The starting design is a 73-residue minibinder that rests its first and fourth helices against a mostly helical surface of the target, an ATP-binding protein from Succinimonas.

Target: MIVEKEFNSDIESLNDIQDFISQTAKNCDIPENIILRLNICTDEIVSNIIKFSEARTLSLKFVSGDDGRSFCSISYIDNGKPFNPVTEAKELDTSVPLEDREEGGMGVFIVKKMTKSVTYERDGNLNIFTISI

Starting design: SELVRILAIRIIQKTPPEFSGLKKEMEKLAKYNKGDLIILAEGLEKVVDKLPESYRRRFKNYVEEMKILLEEQ

Folding the sequences together gives this model.
């Protein structure tokens, strides 16, 4: 099952993006606790696109998982500036007090902790950020 | 766990500017131990409906995940 939709890349669209993910995941019988994690990851990923890629629009490509290995994968596709959040976010340094840590690294940390895999690809003028959960 | 602490910090960082008093109270939890995180999650639940609409889902999602993770510990 593959479903794709385009949205404006702004904070006002975040609820609509999360509604799309929740409805699509529910239609694929994905458990609510996994949907919750998807929506948290989406908040962090879309925030990065808005802030750093500065794209006007973004597309989500939802692919339902295979038997027993994953629930789904989601690709966040934008045509903004190149920005690889995996490599450009500073690695989280646990020796630094939490209040002093860089904001950018915490979002990627959350996404990595809540998913099975995270990948980034720049394909022509497109950033393609993919999670599998 | 470290994930719960980071979820707490991220939601504090996402707090709207007009709620700076709330943000300052949350930041006083300097060590973010389990007890502090429970107090934070319960406090946020009480105020989430007072936030602007665009922030309510965000806060509910983060708080719900924090509570799930705290109960598993």
């Amino acid at each position: 099952m593959i479903v794709e939709k385009e949205f404006n890349s702004d904070i006002e669209s975040l609820n609509d993006i999360q509604d799309f993910i929740s409805q699509t995941a529910k239609n694929c019988d994905i458990p609510e606790n996994i949907i919750l994690r998807l929506n948290i990851c989406t908040d962090e990923i879309v925030s990065n696109i808005i802030k750093f890629s500065e794209a006007r629009t973004l597309s989500l490509k939802f692919v339902s998982g295979d038997d027993g290995r994953s629930f789904c994968s989601i690709s966040y596709i934008d045509n903004g500036k190149p920005f690889n959040p995996v490599t450009e976010a500073k690695e989280l340094d646990t020796s630094v007090p939490l209040e002093d840590r860089e904001e950018g690294g915490m979002g990627v940390f959350i996404v990595k902790k809540m998913t099975k895999s995270v990948t980034y690809e720049r394909d022509g003028n497109l950033n393609i950020f993919t999670i599998s959960i | 766990s470290e994930l719960v602490r980071i979820l707490a910090i991220r939601i504090i960082q996402k707090t709207p500017p007009e709620f700076s008093g709330l943000k300052k109270e949350m930041e006083k939890l300097a060590k973010y131990n389990k007890g502090d995180l429970i107090i934070l999650a319960e406090g946020l639940e009480k105020v989430v409906d007072k936030l602007p609409e665009s922030y309510r889902r965000r806060f509910k999602n983060y708080v719900e995940e924090m509570k799930i993770l705290l109960e598993e510990q």

On binder helix 1, Leu3, Ile6, Leu7 and Ile9 cover a hydrophobic patch around target Met106, Ile110 and Met114. Binder Arg10 pairs with target Glu44, and binder Lys14 with target Asp43 and Glu44. From helix 4, Arg58 and Tyr62 join this acidic site, while Arg57 and Glu65 form salt bridges to target Asp19 and Arg37, respectively. All structures and outcomes here come from comparing computed models, and none is measured.

## Mutant 1: positions 14 and 57

Arginine in place of Lys14, with lysine in place of Arg57, is predicted to leave binding about the same. Arg14 keeps the salt bridges to target Asp43 and Glu44 and adds a hydrogen bond to Ser47. Lys57 holds target Asp19 but releases Asn15 and Gln18. The starting design remains the incumbent.

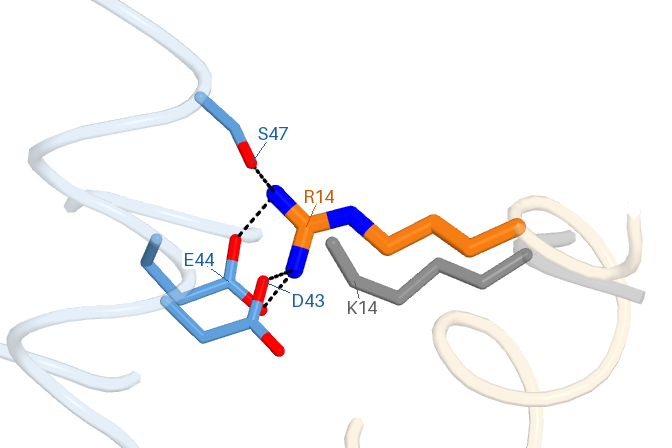
Arginine (orange) in place of Lys14 (gray), with target Asp43, Glu44 and Ser47 (blue). Each close-up shows one of several predicted models, with close polar atoms joined by dashes; some don't hold up in repeat predictions, and the text doesn't count them.

## Mutant 2: positions 57 and 69

With threonine in place of Arg57 and tryptophan in place of Leu69, the mutant is expected to be a weaker binder. Short, neutral Thr57 loses target Asn15, Gln18 and Asp19, the likely cost. Trp69, like the leucine, only grazes target Arg37.

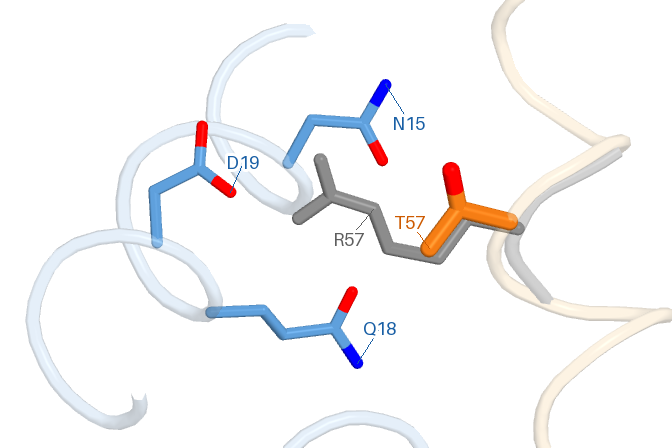
Threonine in place of Arg57, with target Asn15, Gln18 and Asp19.

## Mutant 3: positions 14 and 58

Glutamate in place of Lys14 and leucine in place of Arg58 are predicted to diminish binding greatly. Glu14 finds no lasting partner, and Leu58 touches target Asp43 without a salt bridge. Trading positive charges for a negative one probably suits this acidic site poorly.

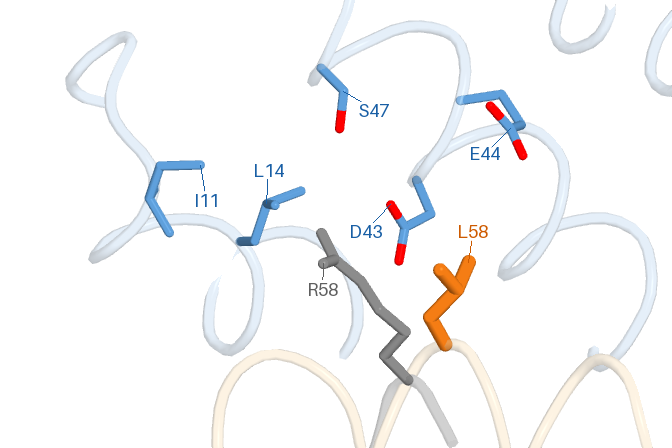
Leucine in place of Arg58, with target Leu14, Asp43 and Glu44.

## Mutant 4: positions 10 and 57

Serine in place of Arg10, with lysine in place of Arg57, is predicted to be very damaging. The binder cannot be placed reliably, so its contacts are unknown. Since Lys57 is tolerated in mutant 1, suspicion falls on serine, perhaps too short to reach target Glu44.

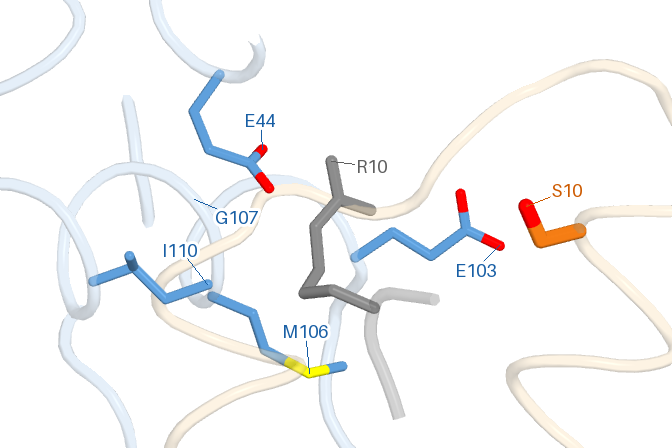
Serine in place of Arg10, overlaid on the earlier pose, with target Glu44, Met106 and Ile110.

## Mutant 5: positions 10 and 53

Histidine in place of Arg10 and proline in place of Glu53 are predicted to boost binding. His10 exchanges the salt bridge to target Glu44 for a hydrogen bond and stays against Met106 and Ile110. Binder Lys34 gains a salt bridge to target Glu99. Position 53 has no lasting contact either way, though proline might steady the start of helix 4. Neither change can be credited alone, and both pass into the new incumbent.

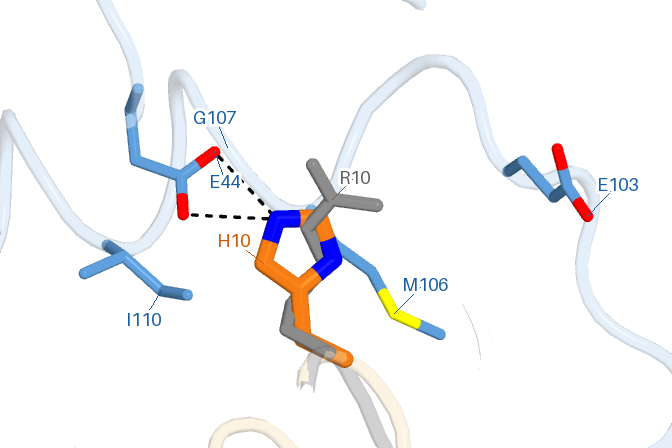
Histidine in place of Arg10, with target Glu44, Met106 and Ile110.

## Mutant 6: positions 10 and 33

With asparagine in place of His10 and phenylalanine in place of Asn33, this mutant is expected to be a stronger binder. Asn10 leaves target Met106 but still touches Ile110 and hydrogen-bonds to Glu44. Binder Lys14 gains hydrogen bonds to target Ser47 and the Asp43 backbone, perhaps helped by its smaller neighbour. Loop position 33 has no stable contact before or after, but may still contribute. The incumbent now carries Asn10, Phe33 and Pro53.

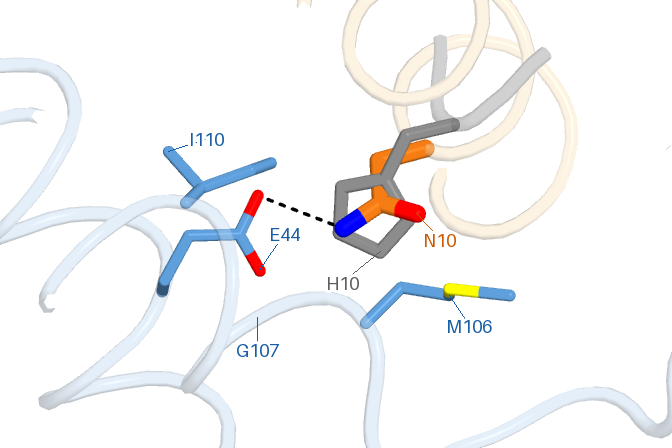
Asparagine in place of His10, with target Glu44, Met106 and Ile110.

## Mutant 7: positions 3 and 58

Valine in place of Leu3, with phenylalanine in place of Arg58, is predicted to diminish binding sharply. The shorter Val3 loses target Phe109, Ile110 and Lys113. Phe58 lies against target Leu14, Asn15 and Gln18 but forfeits the Asp43 salt bridge. Either loss could be responsible.

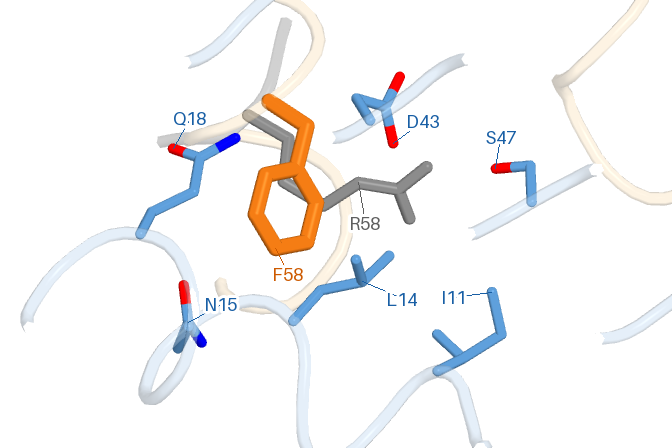
Phenylalanine in place of Arg58, with target Leu14, Asn15, Gln18 and Asp43.

## Mutant 8: positions 14 and 34

Histidine in place of Lys14 and asparagine in place of Lys34 are predicted to be tolerated, without displacing the incumbent. His14 gives up lysine's salt bridges but hydrogen-bonds to target Glu44, suggesting that a well-placed donor can stand in for the charge. Position 34 only skims the target with either residue.

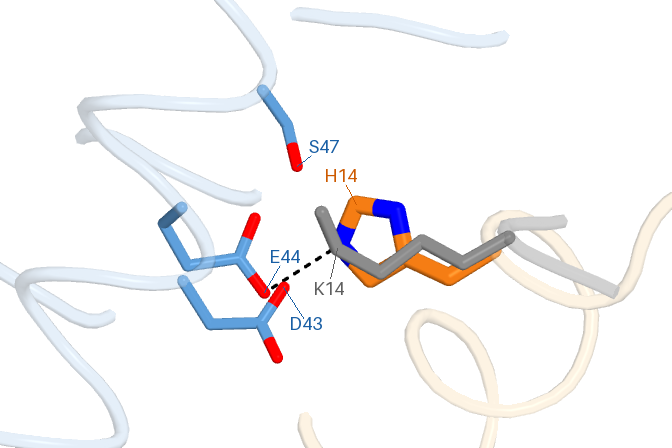
Histidine in place of Lys14, with target Asp43, Glu44 and Ser47.

## Mutant 9: positions 3 and 14

Tyrosine in place of Leu3 and glutamate in place of Lys14 are expected to make a much weaker binder. Tyr3 stays on the hydrophobic patch and hydrogen-bonds to the backbone of target Ile110. Glu14, the likelier culprit, abandons target Asp43, Glu44 and Ser47 for a salt bridge with Lys51.

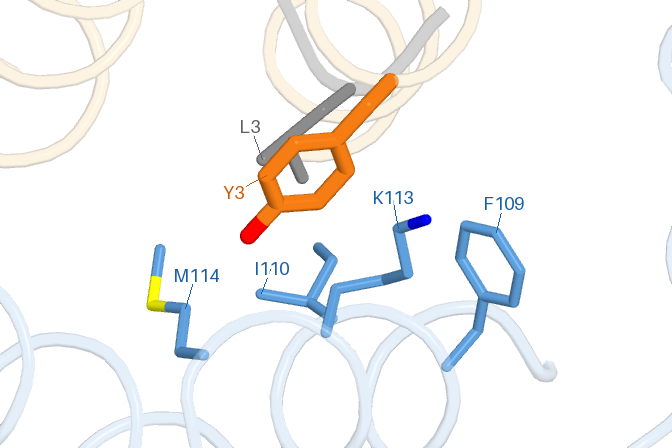
Tyrosine in place of Leu3, with target Phe109, Ile110, Lys113 and Met114.

## Mutant 10: positions 2 and 14

Aspartate in place of Glu2, with glutamate in place of Lys14, is predicted to be severely damaging. Asp2 touches target Thr94 instead of pairing with Arg101, and Glu14 again turns to target Lys51. Glu14 recurs in large predicted losses with different companion changes, which points to repulsion by the acidic site.

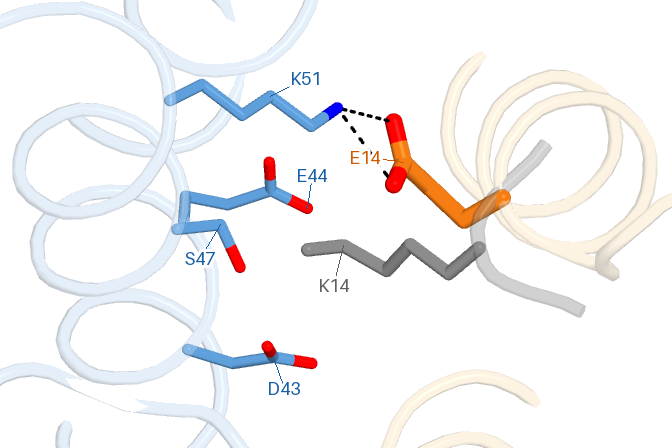
Glutamate in place of Lys14, with target Asp43, Glu44, Ser47 and Lys51.

## Mutant 11: positions 62 and 65

With tryptophan in place of Tyr62 and arginine in place of Glu65, binding is predicted to diminish greatly. Trp62 loses the hydrogen bond to target Glu44 and merely brushes Ile40. Arg65 cannot pair with target Arg37 and lies against Leu36 and Asn39. The whole binder shifts, possibly from added bulk, charge repulsion or both.

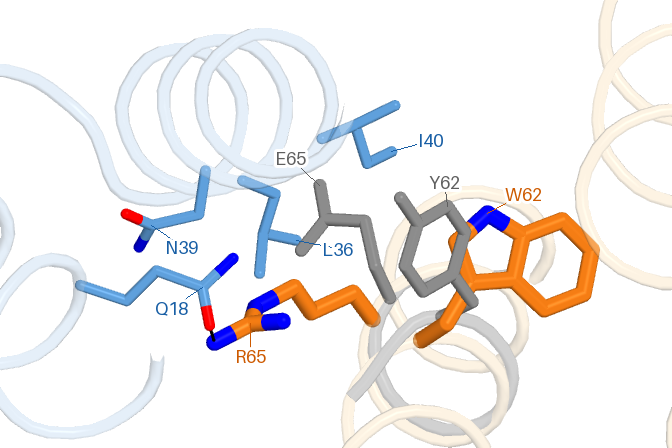
Tryptophan in place of Tyr62 and arginine in place of Glu65, with the old binder overlaid on the new pose, and target Leu36, Asn39 and Ile40.

## Mutant 12: positions 7 and 62

A mutant with tryptophan in place of Leu7 and histidine in place of Tyr62 is expected to be a far weaker binder. Trp7 trades target Ile110 for Ile40. His62 keeps target Ile40 but loses Asp43 and Glu44, apparently lacking tyrosine's reach.

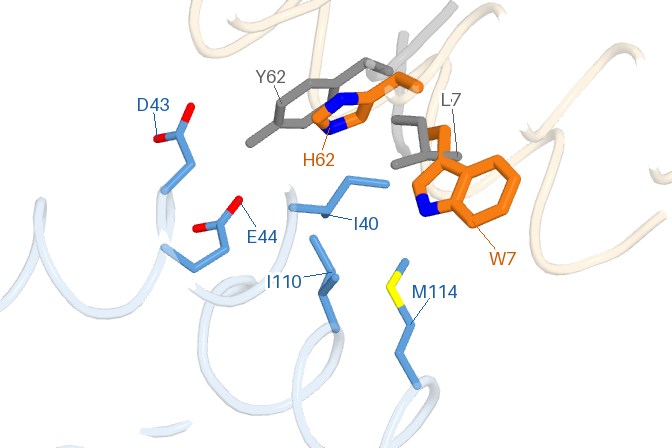
Tryptophan in place of Leu7 and histidine in place of Tyr62, with target Ile40, Glu44, Ile110 and Met114.

## Mutant 13: positions 65 and 69

Glutamine in place of Glu65 and methionine in place of Leu69 are predicted to be neutral, so the incumbent stands. Gln65 loses the salt bridge to target Arg37 but keeps Ile40 and Met114 and adds Leu36, suggesting that packing matters more here than negative charge. Position 69 still has no lasting contact.

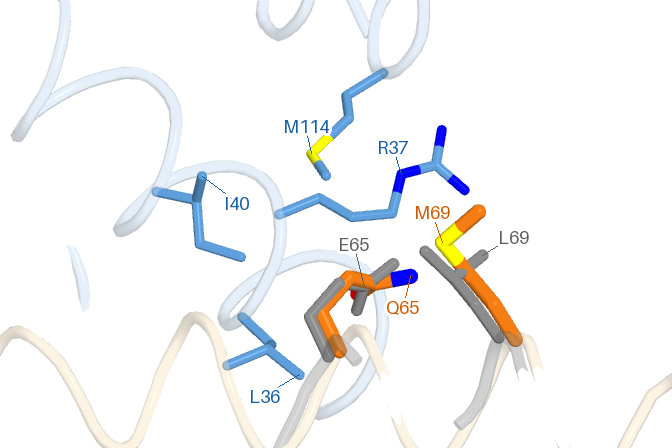
Glutamine in place of Glu65 and methionine in place of Leu69, with target Leu36, Arg37, Ile40 and Met114.

## Mutant 14: positions 14 and 57

Valine in place of Lys14, with serine in place of Arg57, is predicted to be highly damaging. Valine's short, nonpolar side chain loses the acidic site, while Ser57 drops the salt bridge to target Asp19 and only grazes Asn15.

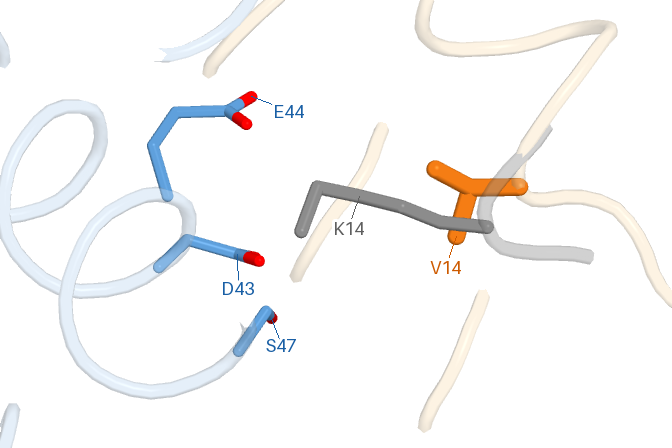
Valine in place of Lys14, with target Asp43, Glu44 and Ser47.

## Mutant 15: positions 7 and 54

Phenylalanine in place of Leu7 and proline in place of Ser54 are predicted to diminish binding. Phe7 keeps leucine's contacts and adds target Ile40, but binder Lys14 loses its hydrogen bonds to target Ser47 and the Asp43 backbone. The larger ring may nudge helix 1 aside. Pro54, like serine, just brushes target Asn15.

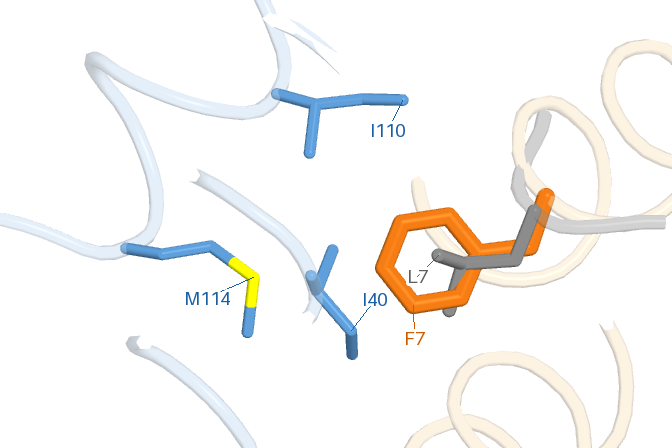
Phenylalanine in place of Leu7, with target Ile40, Ile110 and Met114.

## Mutant 16: positions 14 and 57

With asparagine in place of Lys14 and histidine in place of Arg57, a weaker binder is expected. Both positions exchange salt bridges for glancing contacts. Asparagine can donate hydrogen bonds, but from position 14 it seems too short to engage target Glu44.

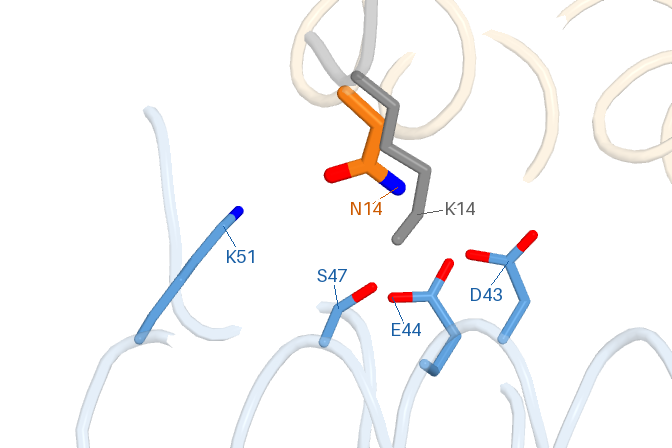
Asparagine in place of Lys14, with target Asp43, Glu44 and Lys51.

## Mutant 17: positions 55 and 62

Aspartate in place of Tyr55 and asparagine in place of Tyr62 are predicted to diminish binding steeply. Position 55 loses only a faint contact with target Ile11. Asn62 probably costs more, as it leaves target Asp43 and Glu44 and scarcely reaches Ile40.

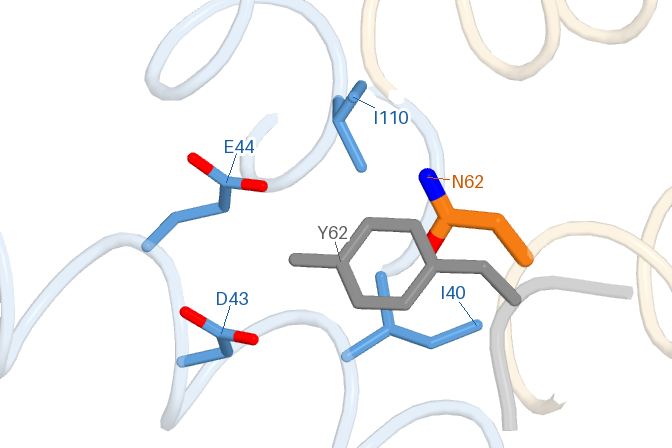
Asparagine in place of Tyr62, with target Ile40, Asp43 and Glu44.

## Mutant 18: positions 6 and 62

Leucine in place of Ile6, with methionine in place of Tyr62, is predicted to be damaging. Leu6 stays on the hydrophobic patch, swapping target Phe109 for Leu92. Met62 keeps target Ile40 but has no hydroxyl to offer Glu44, a plausible reason for the decline.

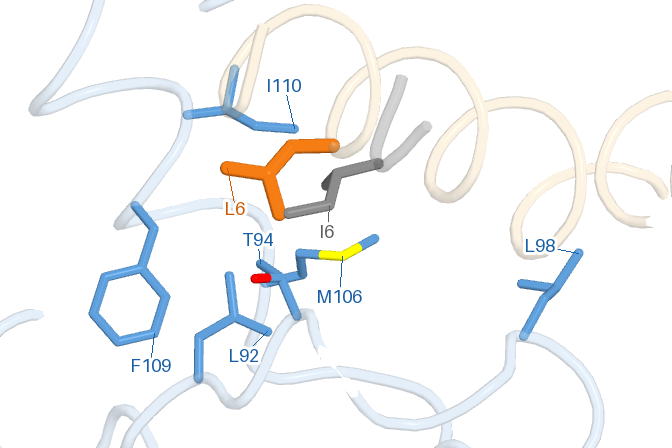
Leucine in place of Ile6, with target Leu92, Met106, Phe109 and Ile110.

## Mutant 19: positions 14 and 58

Tryptophan in place of Lys14 and glutamine in place of Arg58 are expected to give a much weaker binder. Trp14 rests against target Ser47 and Gln58 against target Asp43, but neither forms a salt bridge. Touching the acidic site appears insufficient without polar bonds to it.

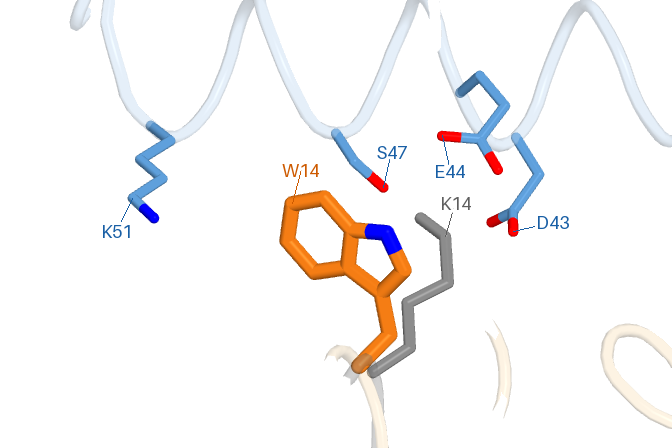
Tryptophan in place of Lys14, with target Asp43, Glu44 and Ser47.

## The resulting design

The best design overall is mutant 6, expected to be a far stronger binder than the start. It has asparagine in place of Arg10, phenylalanine in place of Asn33 and proline in place of Glu53, and its interface is modelled with confidence.

Final design: SELVRILAINIIQKTPPEFSGLKKEMEKLAKYFKGDLIILAEGLEKVVDKLPPSYRRRFKNYVEEMKILLEEQ

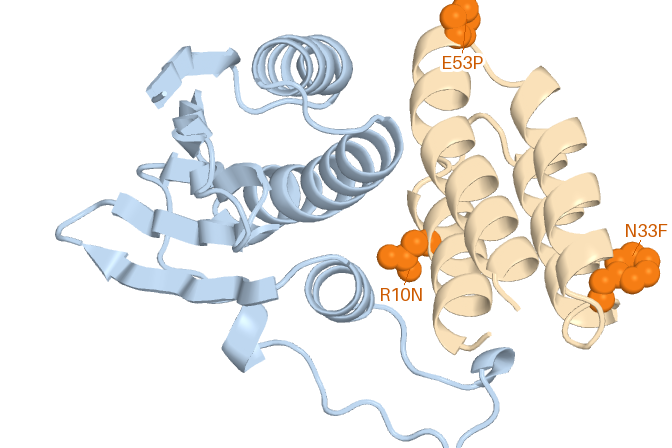
The final complex, with the target pale blue, the binder pale orange and the changed side chains as orange spheres.

## What the target wants

The predictions favor a binder that surrounds target Asp43 and Glu44 with hydrogen-bond donors and positive charge. That means asparagine or histidine at binder position 10, a donor that reaches target Glu44 at 14 (lysine, arginine or histidine), arginine at 58 and tyrosine at 62. Around this core, they favor aliphatic residues at 3, 6 and 7 for the hydrophobic patch, a long basic residue at 57 for target Asp19, and glutamate or glutamine at 65.

Because the changes come in pairs, preferences at single positions are inferences. With that caution, the predictions argue against acidic, nonpolar or short side chains at 14, serine at 10, large rings at 7, uncharged residues at 57 or 58, and replacing Tyr62.